# Mutating a minibinder against a GAF domain-containing protein

The target is a GAF domain-containing protein from Comamonadaceae.

Target sequence: MLDIDLTAPTTLLRSVLATGGIVPALALLNDRTQFRFTAIYKLSGEVMRAAHAFDRDSEYRTWLKVVPLGRSFCQHAVEHGEFVTSHASKDQRLMNRPYAGFVESYYGQLLVRNGTPYGTFIHFDLEPRSIGAPEVSFLREVIPQFLDYLD

Starting minibinder: SREELRRAIERIAEEEAREFAEDFARARSEEEVRHAARDFYLVSLDAFFARFDDPDAEIIERALDIFQEAVERLIRAAR

This is the structural model for those sequences.
Amino acid sequence: MLDIDLTAPTTLLRSVLATGGIVPALALLNDRTQFRFTAIYKLSGEVMRAAHAFDRDSEYRTWLKVVPLGRSFCQHAVEHGEFVTSHASKDQRLMNRPYAGFVESYYGQLLVRNGTPYGTFIHFDLEPRSIGAPEVSFLREVIPQFLDYLD
Amino acid sequence: SREELRRAIERIAEEEAREFAEDFARARSEEEVRHAARDFYLVSLDAFFARFDDPDAEIIERALDIFQEAVERLIRAAR
Repeated sequence: MLDIDLTAPTTLLRSVLATGGIVPALALLNDRTQFRFTAIYKLSGEVMRAAHAFDRDSEYRTWLKVVPLGRSFCQHAVEHGEFVTSHASKDQRLMNRPYAGFVESYYGQLLVRNGTPYGTFIHFDLEPRSIGAPEVSFLREVIPQFLDYLD
Repeated sequence: SREELRRAIERIAEEEAREFAEDFARARSEEEVRHAARDFYLVSLDAFFARFDDPDAEIIERALDIFQEAVERLIRAAR
């Protein structure tokens, strides 16, 4: 049995960040999931601004650039450190909120740099998707590697 | 002015609602309604960001509210 399950992906991510930058690293993490989008949003006052984004379908994404914090699932990740929904339209926690009514699945984790909230790392999709506990644990371990590359 | 901005967003919603009315009328399941609404939001938001350069949070929230109201009207008209 190879002793590289968590070490090899962690080492690969570090190498891709160093040689290719943030967007190729987002693509690497996205490929481990079924989510269409993987992004890092920067918290800026009352909005989240896309610092870096990857779309598996490679389509234009003007609507991804800026999202009001109070109208995005990122508000929950900022408040609680992490947030997950696999089917937003059926999630009781979200039933009375007019989010931009097209995002159905979301995983987000708060990024903290030097003790201060920076923003969020997210996977999301317009379709229902799920993410398992082993992948969440892996992401918690590796996404801090992005911090040294963020403005 | 704020009123001019609101009317500009309403015009986007009205134009896109006309383009999407048939899609909503054809939807036969909750999933098909959700997909029509998604497509309406995506097109309307693209039009909004094409017209509004670097909008602040208040203007974006106004647009989201207006587009949500338009989706609700489209769903009711299709029933």

All structures and binding outcomes here are computed predictions, with no experimental measurements behind them.

## Round 1: Arg34→His/Leu45→Ala

The starting design is the first template. On its second helix, Arg34 touches target Glu104, hydrogen-bonds to the Leu126 backbone and forms a salt bridge with Glu127. Binder Leu45 rests against target Trp63 and Phe102.

The variant is predicted to bind far worse. It cannot be placed reliably, perhaps because it gives up both a charge pair and hydrophobic bulk.

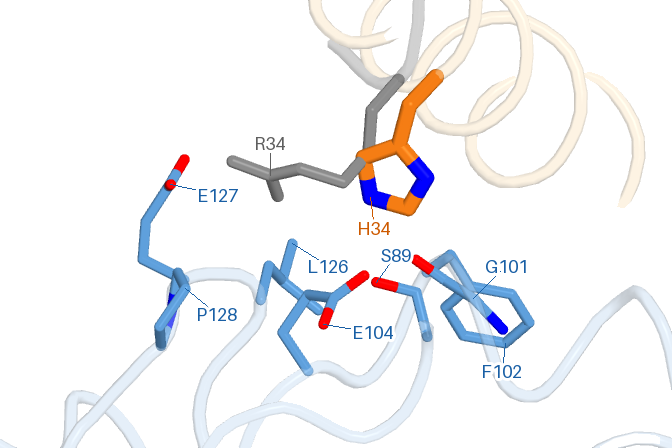
Arg34→His near target Glu104, Leu126 and Glu127, with the old side chain gray, the new one orange and target residues blue. These views use one predicted model apiece and draw its polar contacts as dashes; the description keeps to bonds found in a majority of the models.

## Round 2: Arg34→Asn/Glu61→Ala

Arg34's acidic neighbors on the target are Glu104 and Glu127. Glu61, on the binder's third helix, lies against target Pro68 and Arg71.

The predicted call is far worse, with no dependable pose. Short, neutral asparagine cannot replace a salt bridge, though either mutation could be responsible.

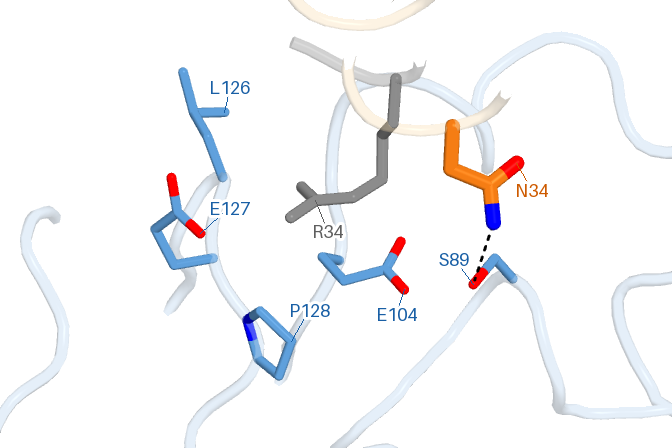
Arg34→Asn beside target Glu104, Leu126 and Glu127.

## Round 3: Arg38→Asn/Phe49→Gln

Both positions are on the binder's second helix. Arg38 contacts target Phe102 and Leu126 and pairs with Glu127, while Phe49 covers target Thr62 and Trp63.

Together, the mutations make predicted binding much weaker and leave the pose uncertain. Polar amides are probably poor substitutes beside these aromatic rings.

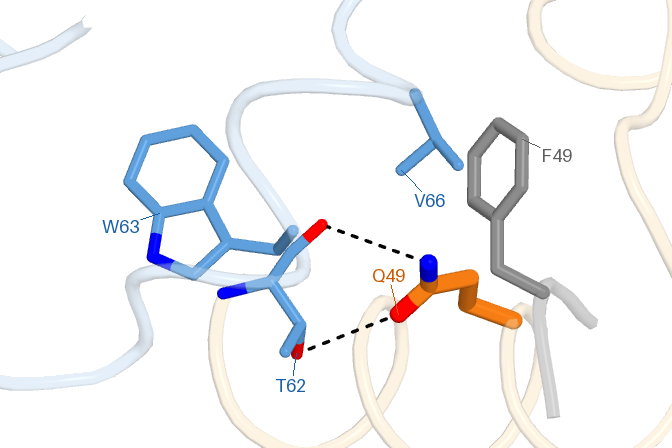
Phe49→Gln with target Thr62, Trp63 and Val66.

## Round 4: Asp46→Val/Phe49→Met

Binder Asp46 hydrogen-bonds to target Thr62, which Phe49 also touches from one helical turn away.

This variant is expected to bind far worse, and no trustworthy complex emerges. Valine's side chain cannot hydrogen-bond, and methionine lacks a flat ring; either could matter.

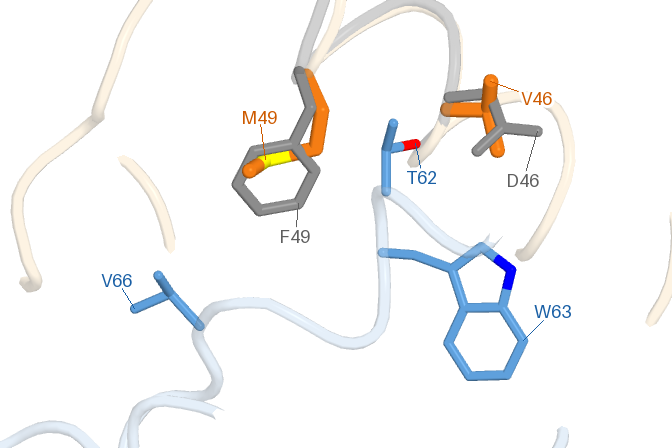
Asp46→Val/Phe49→Met laid onto the template's pose, near target Thr62 and Trp63.

## Round 5: Leu42→Phe/Asp46→Leu

Leu42, on the second helix, meets target Trp63 and Phe102. Binder Asp46 supplies the hydrogen bond to target Thr62.

The computed call is far worse, again without a reliable placement. The ring may crowd its neighbors, or the polar link may be missed.

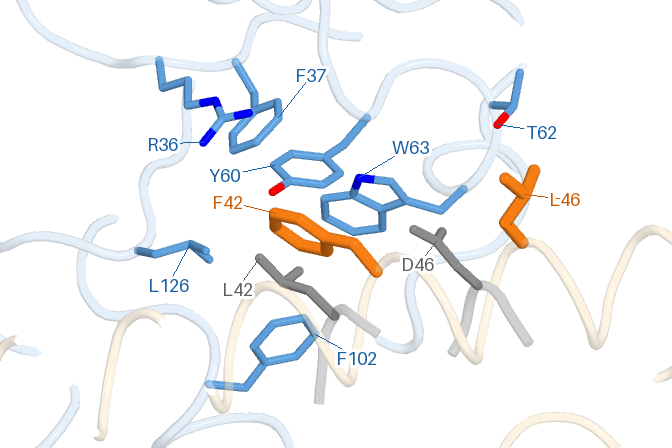
Leu42→Phe/Asp46→Leu among target Thr62, Trp63 and Phe102.

## Round 6: Leu45→Tyr/Ile60→Val

Leu45 contacts target Trp63 and Phe102, and third-helix Ile60 sits against target Val66 and Pro68.

The pair lowers predicted affinity. Val60 keeps both partners, but Tyr45 only grazes target Trp63 and Tyr99. Binder Leu42 gains target Leu126, while Asp46 loses its hydrogen bond to target Thr62. Tyrosine may fit less snugly than leucine, although it is not tested alone.

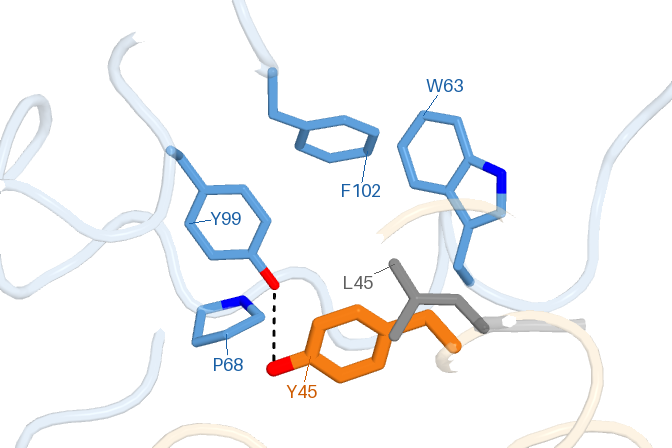
Leu45→Tyr with target Trp63, Tyr99 and Phe102.

## Round 7: Glu61→Ala

Here only binder Glu61 changes, the residue lying along target Pro68 and Arg71.

The alanine variant is predicted to bind worse, and its pose is unresolved. A methyl group is probably too small to cover this surface.

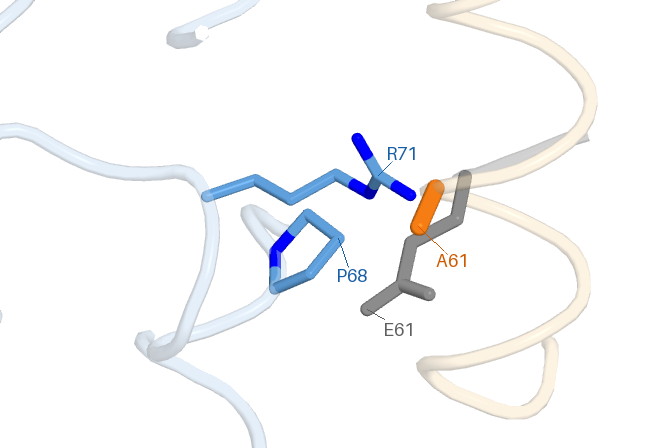
Glu61→Ala opposite target Pro68 and Arg71.

## Round 8: Arg34→Lys/Asp46→Asn

Binder Arg34 engages target Glu104, Leu126 and Glu127, and binder Asp46 bonds to target Thr62.

The predicted call is worse. Lys34 forms a salt bridge with target Glu104 but loses the other partners. Asn46 keeps target Thr62 and adds a hydrogen bond to the Trp63 backbone, while binder Glu61 gains a salt bridge to target Arg71. Even these conservative swaps may sacrifice something useful: arginine's branched reach or aspartate's charge.

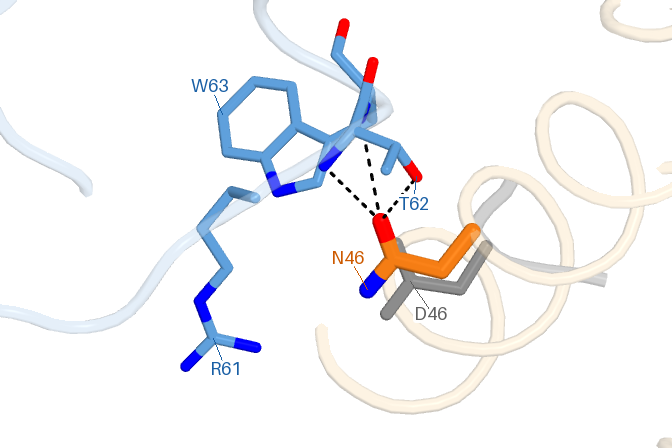
Asp46→Asn near target Arg61, Thr62 and Trp63.

## Round 9: Asp46→Asn/Ala57→Arg

Asp46 is the hydrogen-bond partner of target Thr62. Ala57, on the binder's third helix, just brushes target Glu46, Val47 and Pro68.

These mutations sharply reduce predicted binding, and no convincing pose remains. Asn46 allowed a pose in round 8, so suspicion falls on Arg57, which may be too bulky.

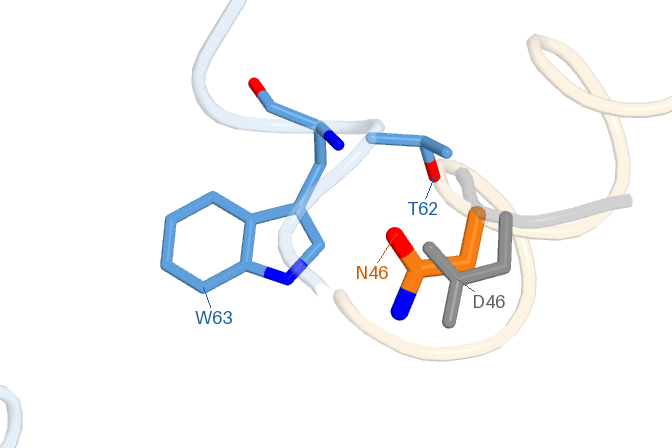
Asp46→Asn laid onto the template's pose, beside target Thr62 and Trp63.

## Round 10: Tyr41→Met/Val43→Met

On the second helix, Tyr41 leans against target Phe102, while Val43 has no consistent target partner.

The variant is predicted to bind better and becomes the template. Met41 keeps target Phe102, and Met43 lightly touches target Arg61. Flexible methionine may settle more easily here, but these modest contact changes do not explain the gain or show which mutation provides it.

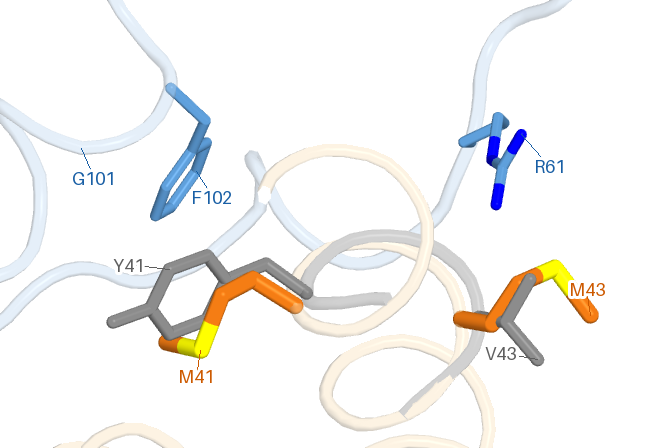
Tyr41→Met/Val43→Met with target Arg61 and Phe102.

## Round 11: Asp46→Phe/Asp54→Glu

In the new template, Asp46 lies against target Arg61 in a salt bridge and hydrogen-bonds to Thr62 and the Thr62–Trp63 backbone. Asp54, in a binder loop, pairs with target Arg49.

The computed call is far worse, with no credible placement. Glu54 preserves its charge, so the likelier cause is phenylalanine disrupting the polar network.

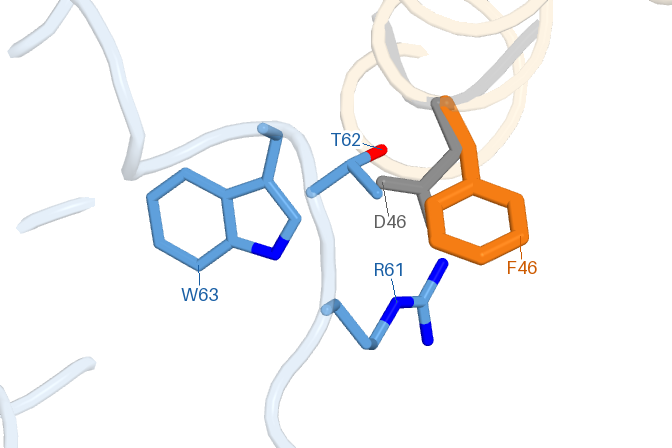
Asp46→Phe laid onto the template's pose, near target Arg61, Thr62 and Trp63.

## Round 12: Leu64→Phe

Leu64, on the third helix, contacts target Pro98 and Tyr99 in this template.

The mutation improves predicted binding and is carried forward. Phe64 instead meets target Val67, Pro68, Arg71 and Ala100, and binder Gln68 gains a hydrogen bond to that arginine. Binder Ala57 and Glu61 stop packing against target Glu46 and Arg71, respectively. The broad ring probably fills this largely nonpolar surface more completely.

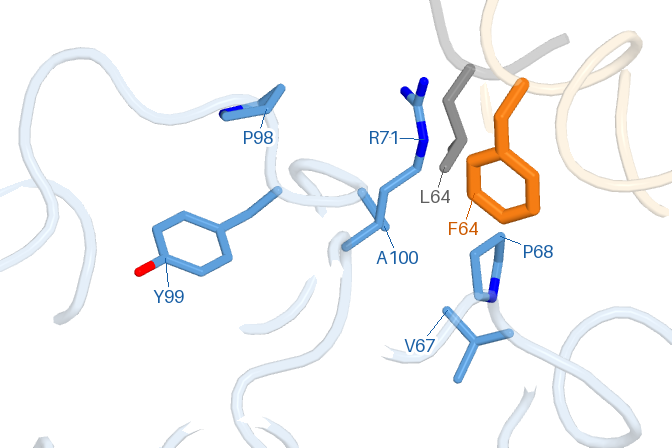
Leu64→Phe among target Val67, Pro68, Arg71, Tyr99 and Ala100.

## Round 13: Ile60→Trp

Binder Ile60 nestles against target Val66 and Pro68, one turn from the new phenylalanine.

The tryptophan variant is expected to bind far worse. Trp60 retains only target Val66. Binder Glu61 regains packing against target Arg71, but Phe64 and Gln68 lose that partner, and binder Asp46 loses its bond to the target's Trp63 backbone. The indole seems too large, unsettling nearby contacts.

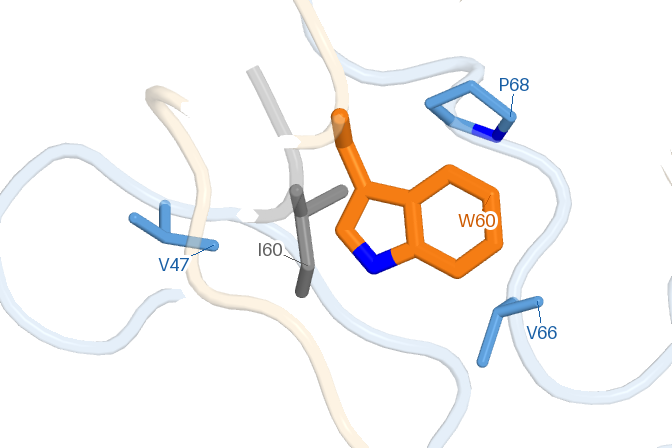
Ile60→Trp with target Val47, Val66 and Pro68.

## Round 14: Ile60→Leu/Glu61→Ile

Ile60 touches target Val66 and Pro68. Binder Glu61 also touches that proline and forms a salt bridge with target Arg71.

The predicted call is better, making this the template. Leu60 adds target Val67, while Ile61 keeps Pro68 without the salt bridge. Binder Arg34 regains target Leu126 and Glu127, and binder His35 bonds to that glutamate, although Asp46 loses its packing and some hydrogen bonds. Improved hydrophobic fit may outweigh these losses, but the mutations cannot be credited separately.

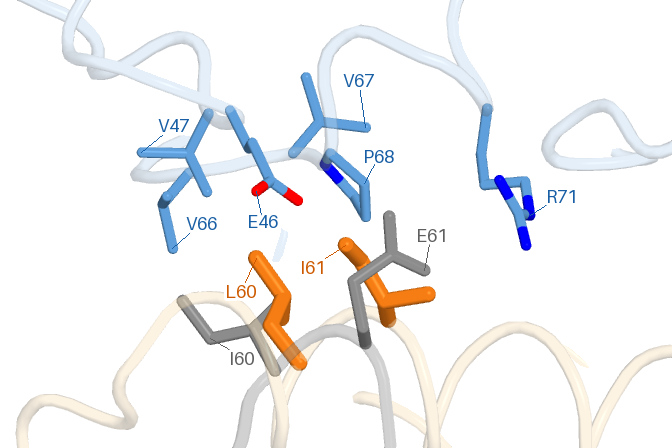
Ile60→Leu/Glu61→Ile against target Val66, Val67, Pro68 and Arg71.

## Round 15: Leu42→Phe/Ile61→Leu

Binder Leu42 contacts target Trp63 and Phe102, and Ile61 rests on target Pro68.

The pair makes predicted binding far weaker. Phe42 adds target Leu126 and Leu61 adds target Arg71, while binder Asp46 and Ala57 also recover contacts. However, binder Arg34 loses target Glu104, and His35 loses target Glu127. Phe42, shared with round 5, may push the helix out of position.

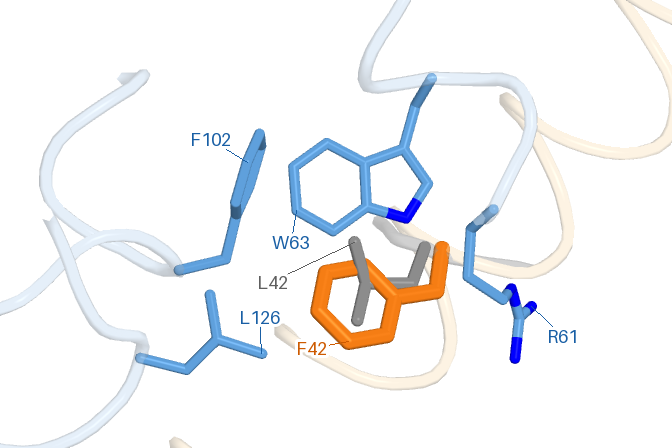
Leu42→Phe beside target Trp63, Phe102 and Leu126.

## Round 16: Arg34→Gln/Leu60→Gln

Arg34 now bridges target Glu104 and Glu127 and bonds to the Leu126 backbone. Binder Leu60 covers target Val66, Val67 and Pro68.

The variant is predicted to bind far worse. The binder shifts, and Gln34 finds no lasting partner. Gln60 touches target Val66 and hydrogen-bonds to the Trp63 and Val66 backbone, while binder His35 and Phe49 lose contacts. The new bonds apparently cannot repay the lost salt bridges and nonpolar packing.

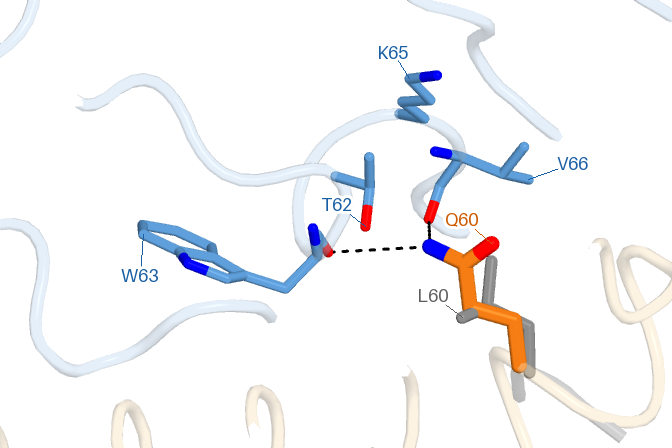
Leu60→Gln near target Trp63 and Val66, with the old binder laid onto the new pose.

## Round 17: Leu45→Ala

Binder Leu45 spans target Trp63 and Phe102.

Shortening it greatly weakens predicted binding. Ala45 reaches only target Trp63, and binder His35 loses its hydrogen bond to target Glu127. This single mutation suggests that leucine's bulk is needed to engage both rings.

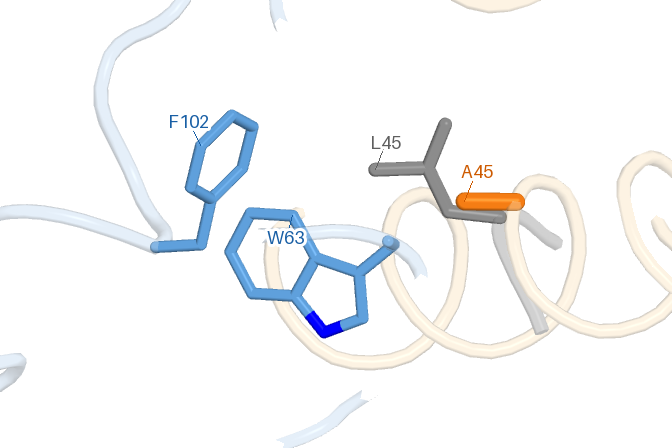
Leu45→Ala with target Trp63 and Phe102.

## The resulting design

The best design comes from round 14 and carries Tyr41→Met/Val43→Met/Ile60→Leu/Glu61→Ile/Leu64→Phe. It is predicted to bind far better than the start, with a confidently modelled interface.

Final sequence: SREELRRAIERIAEEEAREFAEDFARARSEEEVRHAARDFMLMSLDAFFARFDDPDAEILIRAFDIFQEAVERLIRAAR

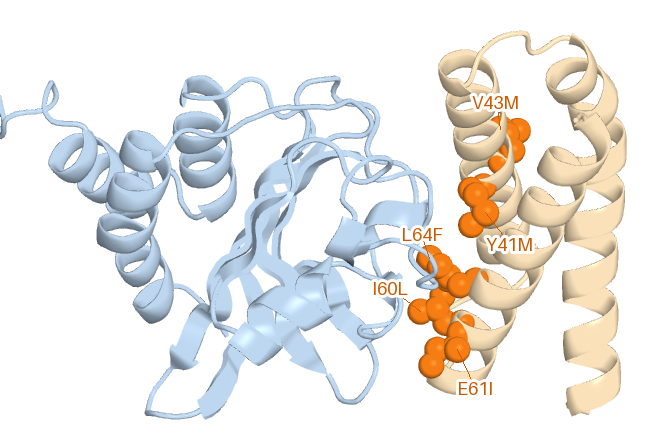
The final complex, with the target pale blue, the binder pale orange and side chains that differ from the start as orange spheres.

## What this target wants

The predictions favor well-sized hydrophobic side chains on two patches. Target Trp63 and Phe102 are served by binder Met41, Leu42, Leu45 and Phe49, with Leu45 the most directly supported. Target Val66, Val67 and Pro68 are covered by binder Leu60, Ile61 and Phe64, where a ring suits position 64.

Around these patches, the models favor complementary charges. Binder Arg34 and Arg38 face the acidic region of target Glu104 and Glu127, supported by His35. Binder Asp46, Asp54 and Asp65 pair with target Arg61, Arg49 and Arg71, respectively.

The clearest predicted liabilities are alanine at binder positions 45 or 61 and tryptophan at 60. Replacing Arg34, Arg38, Asp46 or Phe49, or enlarging Leu42 or Ala57, also looks unfavorable, though that evidence comes only from paired mutations.